# An antibody Fv against a bacterial DUF4258 domain-containing protein

Target sequence: MNCKEIAFSRHAVQRMFERGISRDAVVSTLSAGEVIDEYPTDQPYPSVLMLGWFDGQPLHLVAAKDAISDHCIVITVYIPKVDQWMEGFRKRNLP

Starting antibody: VH: EVQLLESGGGLVQPGGSLRLSCAASGFTFSDYAMSWVRQAPGKGLEWVSSIGRSGVYTYYADSVKGRFTISRDNSKNTLYLQMNSLRAEDTAVYYCARASRGRVASAAGMEVWGQGTTVTVSS VL: QAVLTQPASLSASPGASASLTCTLRSGINVGNFPIYWYQQKPGSPPQYLLRYQPDSDKQQGSGVPSRFSGSKDASANAGILLISGLQSEDEADYYCMIQHNNNNVFGGGTKLTVL

Predicted complex (target, then binder):
């Protein structure tokens, strides 16, 4: 994402603390990561799921961008689990 | 058979407009992100624009922002590029490209390419 | 400074290996970016070859022979396309690409000649 400013939701900060995910990992994923899913109905802004790699580990983050201000909001972050994602962590396993 | 077929290229004067189309067949068009990539005569590849599968997310190279608009009509399996305020440096072959299967919004793995349509901007 | 830099040309003999480099600009760490590779023959559209991140996130393009492989040289801040067992049909232009801030950025391309 091309972000002028980056804000973290309270939920995202809590997840980063609980899961040991650094701010650098999140910032790197916003700039170097790939969008792998879209959530166009998310409020208050449409959001995307991004995949990044930091220290050899996959990272998923959900982010929204205010198209007017180019301010980005990190909504949540997590390390994707192999039992929920196919190899490469780009596609969910089928139920 | 997966196919992408570009059309709408031609000769246009500086400041003019063109609309490119890319007709898709052989796959579920609405499942894939799409891109436009151009190549000036004798030059390398330059990414122009990408659009997510829903059409909500659009991305543009700095060289075309404000002048070009990418869109899609999933009911017609068609990708579009509206090009306004054309300049001589926009002269290129324009390729339509599809992301790899299983991708929702990423256009980085441009796995399927059309034959291209030629745009010439000249006085 | 360009985001990606590729040498303009490279020559290698049939049956040998070619190592094509794609160097990222200072301040952009190659370790954080999947490197995408494309081949283009004269008069034809580009063809997707492969993607390389760490080995756990690599992908070979459809129908692309295993003699094409990707790697990275962290000390040179570069992605590498290795082509082993060179054949005359491998003579082409080769482009690397990364996605940076949701922008797709191509290198300038390398013309590979098989002599």
């Amino acid at each position: 994402m091309n972000c002028k400013e980056i804000a973290f939701s309270r939920h995202a900060v809590q997840r980063m603390f609980e899961r040991g995910i650094s701010r650098d990992a999140v910032v790197s994923t916003l700039s170097a990561g790939e969008v792998i899913d879209e959530y166009p109905t998310d409020q208050p802004y449409p959001s995307v799921l991004m995949l990044g790699w930091f220290d050899g580990q996959p990272l998923h983050l959900v982010a929204a961008k205010d198209a007017i201000s180019d301010h980005c909001i990190v909504i949540t972050v997590y390390i994707p689990k192999v039992d929920q994602w196919m190899e490469g962590f780009r596609k969910r396993n089928l139920p | 058979e997966v196919q992408l077929l570009e059309s709408g290229g031609g000769l246009v004067q500086p400041g003019g407009s063109l609309r490119l189309s890319c007709a898709a067949s052989g796959f579920t068009f609405s499942d894939y992100a799409m891109s436009w990539v151009r190549q000036a005569p004798g030059k390398g590849l330059e990414w122009v624009s990408s659009i997510g599968r829903s059409g909500v997310y659009t991305y543009y190279a700095d060289s075309v922002k404000g002048r070009f608009t990418i869109s899609r009509d999933n009911s017609k399996n068609t990708l579009y590029l509206q090009m306004n305020s054309l300049r001589a440096e926009d002269t290129a072959v324009y390729y339509c490209a599809r992301a790899s299967r299983g991708r929702v919004a990423s256009a980085a793995g441009m796995e399927v390419w059309g034959q291209g349509t030629t745009v010439t901007v000249s006085s | 400074q360009a985001v990606l830099t590729q040498p303009a040309s490279l020559s290698a003999s049939p049956g040998a290996s070619a190592s094509l480099t794609c160097t990222l600009r200072s301040g952009i760490n190659v370790g954080n970016f999947p490197i995408y590779w494309y081949q283009q023959k004269p008069g034809s559209p580009p063809q997707y070859l492969l993607r390389y991140q760490p080995d756990s996130d690599k992908q070979q393009g459809s129908g692309v022979p295993s003699r094409f492989s990707g790697s990275k040289d962290a000390s040179a801040n570069a992605g590498i396309l290795l082509i082993s067992g060179l054949q005359s049909e491998d003579e082409a232009d080769y482009y690397c690409m990364i996605q940076h801030n949701n922008n797709n950025v191509f290198g300038g391309g390398t013309k590979l000649t098989v002599l």

The site centres on the target's acidic strand from E34 to Y39. The heavy chain lies along it and reaches P40, P46 and V48. The light chain meets the target's N-terminus, the helix bearing S28, S31 and A32, and a patch around W53 and R90.

All structures and binding effects here are computed, not measured. Numbering is sequential along each chain.

## CDR-H3 and the central strand

Q: What does heavy-chain S106→W do?

A: Predicted affinity decreases, so the starting design remains the current lead. The serine forms a backbone hydrogen bond with target V35, whereas the variant cannot be placed reliably on the target. A bulky ring probably does not fit where two backbones approach so closely.

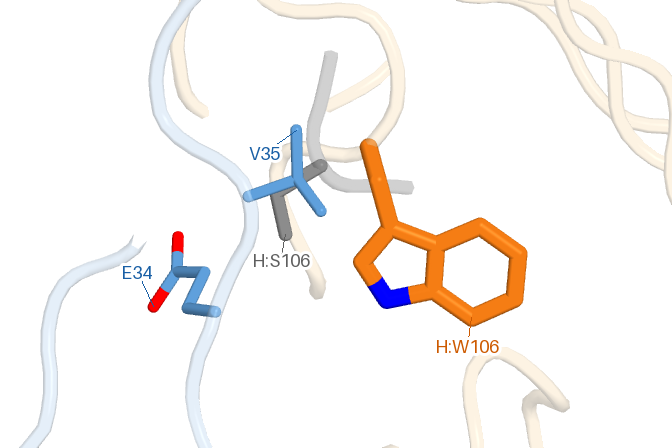
Heavy-chain S106→W beside target E34 and V35, with the old side chain gray, the new one orange and target residues blue. Only one of the repeated predictions is pictured each time, with dashes for its possible hydrogen bonds; the discussion ignores those that don't recur across predictions.

Q: How does heavy-chain R103→G fare?

A: It outperforms the start in silico and becomes the current lead. The arginine has no stable partner, and glycine only grazes target I36. Direct contacts explain little, though glycine may let the loop settle more easily.

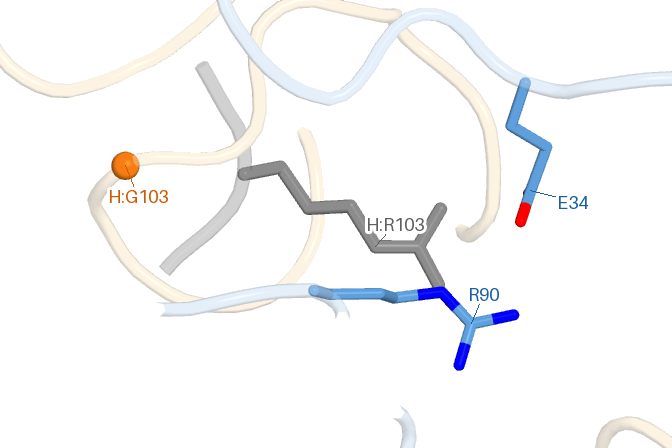
Heavy-chain R103→G with target E34 and R90.

## The strand and its flanks

Q: What follows from heavy-chain V56→Y with light-chain N102→V?

A: The pair is predicted to be neutral and is not kept. Tyrosine retains the contact with target P40 and adds P46. The new valine still rests against target M1 but loses asparagine's hydrogen bond to its backbone. These effects may cancel, or both may be small.

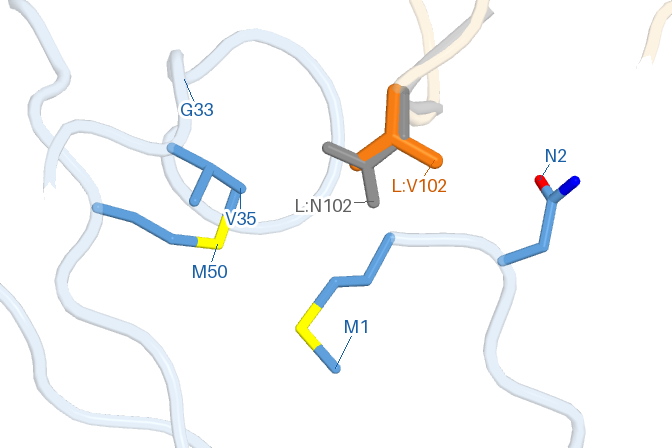
Light-chain N102→V near target M1, N2 and G33.

Q: What about light-chain Y36→K with light-chain D57→W?

A: This variant is predicted to be severely damaging and is discarded. In the current lead, the tyrosine only brushes target E34, but the aspartate hydrogen-bonds to target W53 and forms a salt bridge with R90. The variant has no dependable binding pose. Losing that charge pair is a plausible cause, although the lysine may contribute.

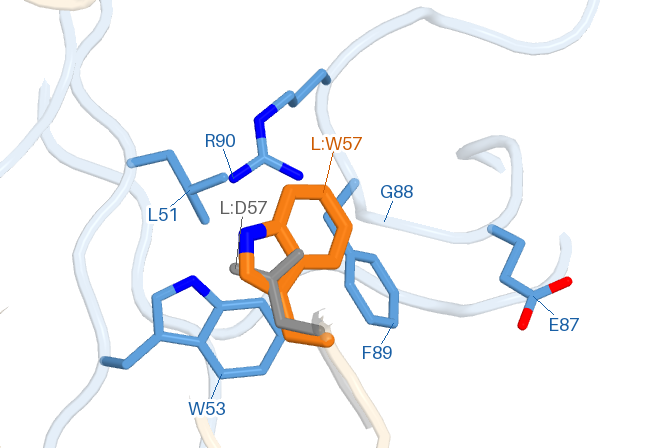
Light-chain D57→W, overlaid on the earlier design's pose, near target W53, G88 and R90.

Q: How do heavy-chain V104→T and light-chain Q99→L compare with the current lead?

A: Predicted affinity is about the same, and neither is retained. Threonine replaces valine's faint contacts with hydrogen bonds to the target V35 backbone and packing against I36. Leucine settles on target E34, where glutamine only skims the surface, while light-chain N101 loses contact with target N2. Added contacts need not bring a net gain.

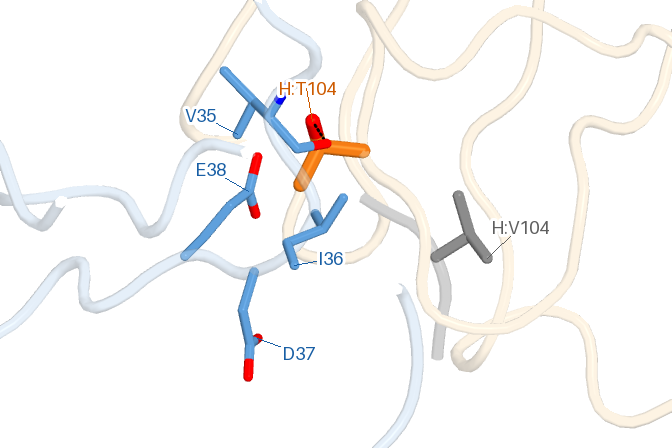
Heavy-chain V104→T along target V35 to E38, with the old binder overlaid on the new pose.

Q: What is the effect of light-chain S56→Y?

A: It is predicted to be tolerated, without displacing the current lead. Serine scarcely reaches target W53. Tyrosine lies against target W53, G56, P58 and F89 and hydrogen-bonds to Q57. However, light-chain D57 loses its hydrogen bond to target W53, which may offset the broader packing.

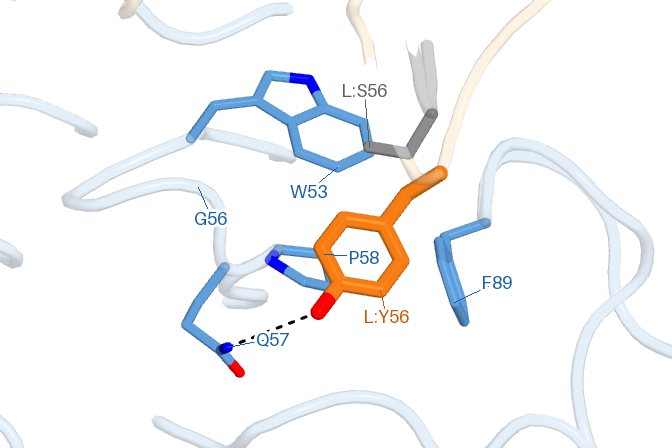
Light-chain S56→Y among target W53, G56, Q57, P58 and F89.

Q: What happens with heavy-chain G52→L and light-chain N102→Q?

A: Predicted affinity increases sharply, and both mutations are carried forward. Glycine hardly meets target E38, whereas leucine packs against V35 and E38, apparently filling a gap. Glutamine trades a hydrogen bond to the target M1 backbone for one to the G33 backbone. Heavy-chain R53 also gains a salt bridge to target E38, and heavy-chain S106 a hydrogen bond to target E34. Neither mutation can be credited alone.

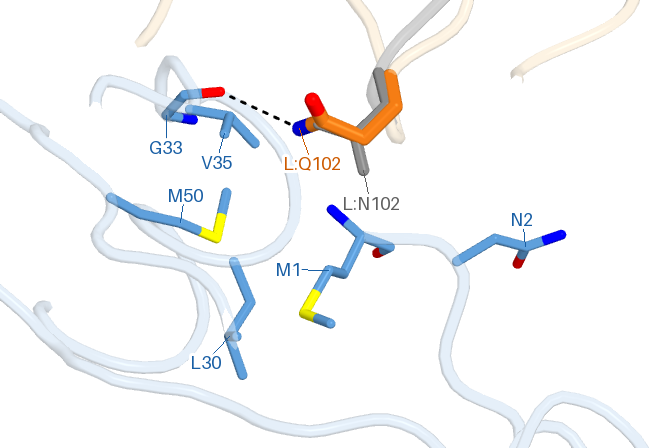
Light-chain N102→Q near target M1, G33 and V35.

Q: How does heavy-chain S106→R perform alongside light-chain Q102→W?

A: The variant underperforms in silico and is dropped. Arginine loses serine's hydrogen bonds to target E34 and V35. Tryptophan gives up the bond to target G33 but covers M1, N2, L30 and M50 and bonds to the L30 backbone. Both large replacements of heavy-chain S106 accompany a decline, suggesting that fit matters more here than a complementary charge.

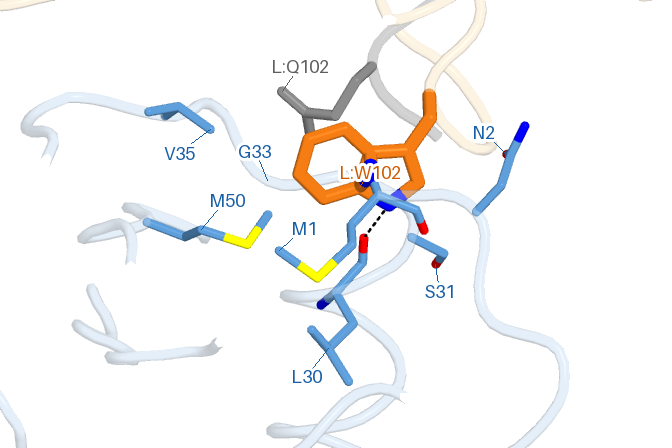
Light-chain Q102→W among target M1, N2, L30 and M50.

## The basic loop and the helix

Q: What comes of heavy-chain R101→D with heavy-chain V104→T?

A: The combination is predicted to be neutral, so the current lead stands. Arginine has no lasting contact, and aspartate just reaches target R90. Threonine exchanges valine's packing on target I36 for a hydrogen bond to its backbone and contact with R90. Hydrogen bonds appear from heavy-chain G102 to target K91 and from light-chain Y36 to target E34, but light-chain D57 loses its bond to target W53.

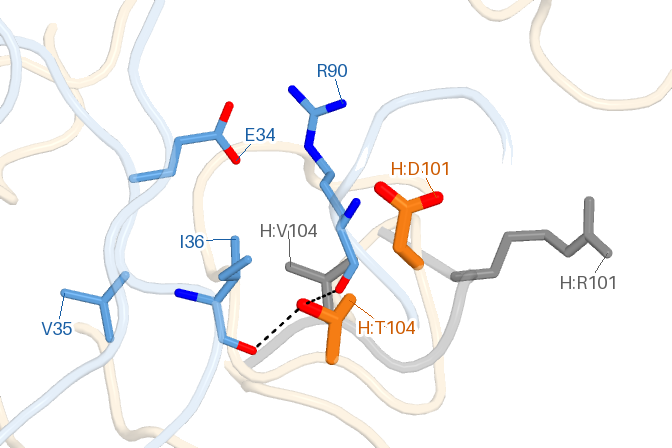
Heavy-chain V104→T and R101→D with target E34, V35, I36 and R90.

Q: And heavy-chain R101→D with light-chain F33→Y?

A: Predicted affinity is much higher, making this the current lead. Aspartate sits at the fringe of target R90 and K91, where a negative charge should suit better than a positive one. Tyrosine rests on target A32 just as phenylalanine does. The previous variant's new bonds to target K91 and E34 recur, now without the loss at W53, and heavy-chain V104 gains contact with target K91. The contacts do not fully explain so large a gain, and neither mutation is tested alone.

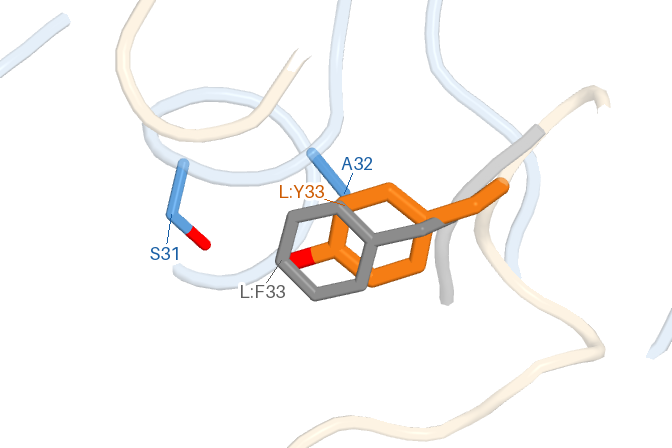
Light-chain F33→Y beside target S31 and A32.

Q: What do heavy-chain D101→E and light-chain H100→L change?

A: Predicted affinity hardly moves, and neither is adopted. Glutamate preserves the negative charge near target R90, while leucine, like histidine, only grazes target S31. Both positions stay peripheral.

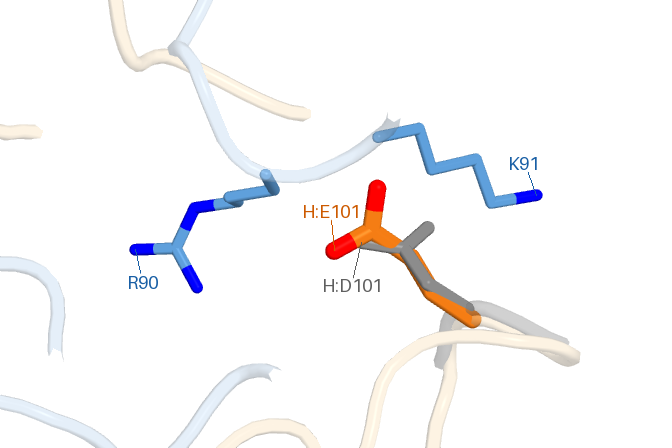
Heavy-chain D101→E near target R90 and K91.

Q: How does light-chain R51→Y fare with light-chain D57→F?

A: The pair is predicted to be deleterious and is rejected. Tyrosine removes a framework positive charge close to target R90 while still packing there. Phenylalanine, however, finds no steady partner, forfeiting aspartate's salt bridge to target R90 and hydrogen bond to W53. That loss probably outweighs any relief of repulsion.

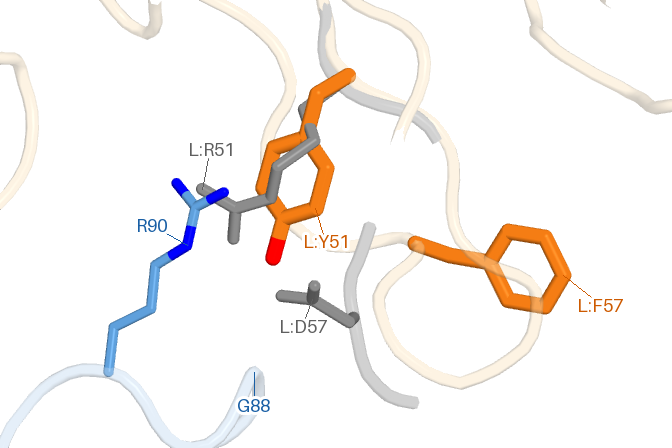
Light-chain D57→F and R51→Y near target G88 and R90, with the old binder overlaid on the new pose.

## CDR-H2 and the region around target E38

Q: What results from heavy-chain Y57→R with light-chain R51→Y?

A: Predicted affinity is far lower, and the current lead holds. The heavy-chain tyrosine spans target E38, P40, P46 and V48 and hydrogen-bonds to the Y39 and S47 backbones. Arginine manages only contact with target V48 and a bond to the P46 backbone. The new light-chain tyrosine replaces a like-charge approach to target R90 with a hydrogen bond, so the lost heavy-chain ring is the likelier cause.

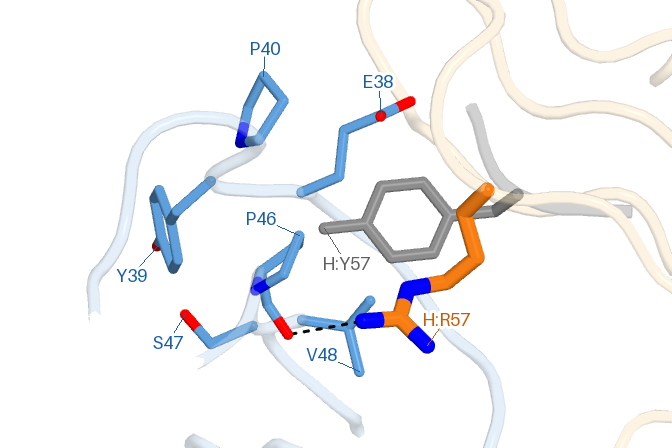
Heavy-chain Y57→R among target E38, P40, P46 and V48.

Q: What do heavy-chain S54→Y and heavy-chain A105→Y do together?

A: They underperform in silico and are not kept. Both tyrosines touch the strand, but serine's hydrogen bonds to target E38 and alanine's backbone bond to target I36 disappear. Heavy-chain R53 also loses its salt bridges. The larger rings may hold the loops away from the strand.

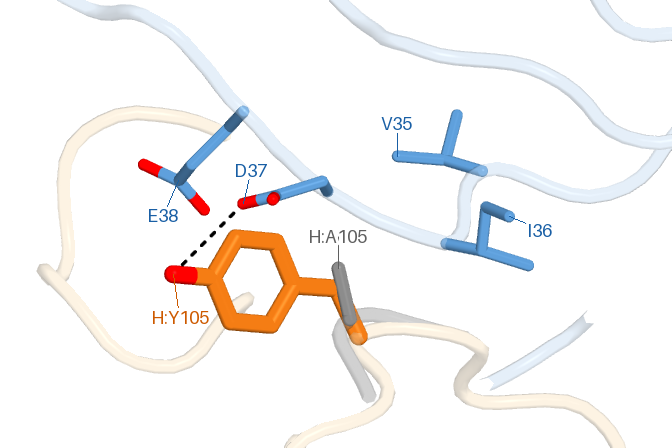
Heavy-chain A105→Y along target V35 to E38.

Q: What is the outcome of heavy-chain R53→N with light-chain G31→F?

A: Predicted affinity decreases, leaving the current lead in place. Arginine pairs with target D37 and E38, whereas neutral asparagine merely brushes E38, and nearby packing on the strand loosens. Phenylalanine, like glycine, hardly reaches target W53. The missing positive charge is the most likely explanation.

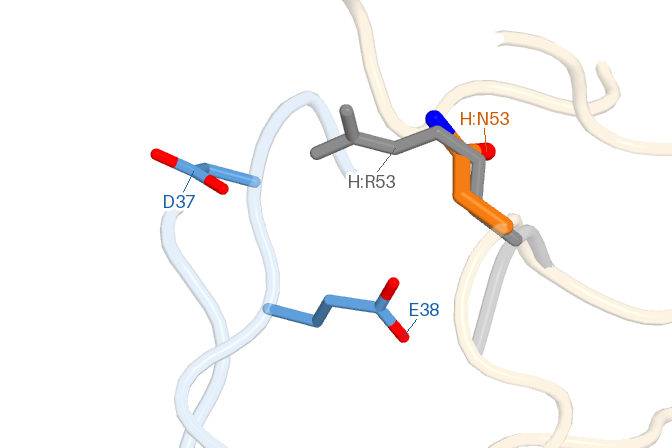
Heavy-chain R53→N beside target D37 and E38.

## The whole interface

The best design carries heavy-chain G52→L, R101→D and R103→G with light-chain F33→Y and N102→Q. Its predicted affinity is far higher than the start's, and its interface is modelled with confidence.

Final antibody: VH: EVQLLESGGGLVQPGGSLRLSCAASGFTFSDYAMSWVRQAPGKGLEWVSSILRSGVYTYYADSVKGRFTISRDNSKNTLYLQMNSLRAEDTAVYYCARASDGGVASAAGMEVWGQGTTVTVSS VL: QAVLTQPASLSASPGASASLTCTLRSGINVGNYPIYWYQQKPGSPPQYLLRYQPDSDKQQGSGVPSRFSGSKDASANAGILLISGLQSEDEADYYCMIQHNQNNVFGGGTKLTVL

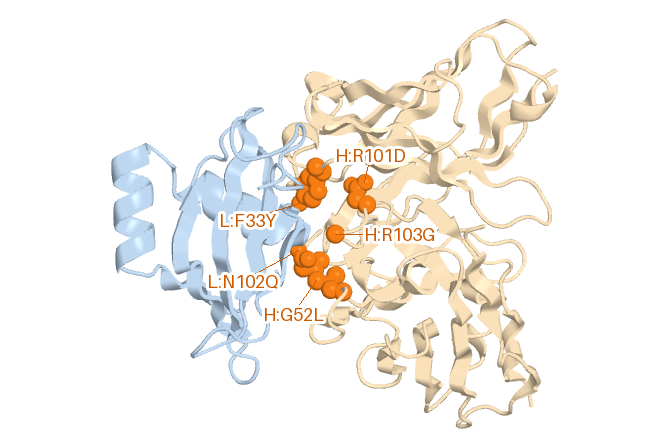
The final complex, with the target pale blue, the antibody pale orange and side chains that differ from the start as orange spheres.

The predictions favor a close fit along the target's acidic strand. On the heavy chain, that means positive R53 facing target D37 and E38, aromatic Y57 over target P40, P46 and V48, and small S54, A105 and S106 preserving short-range hydrogen bonds. Glycine is preferred to arginine at heavy-chain 103. On the light chain, acidic D57 appears to anchor target R90 and W53.

Two pairs are favored as units: hydrophobic heavy-chain L52 with polar light-chain Q102, and acidic heavy-chain D101 with aromatic light-chain Y33. The predictions argue against bulk at the small strand-facing positions, against removing the heavy-chain Y57 ring, and against trading salt bridges for neutral side chains. Extra aromatic packing at position 56 of either chain brings no evident predicted benefit.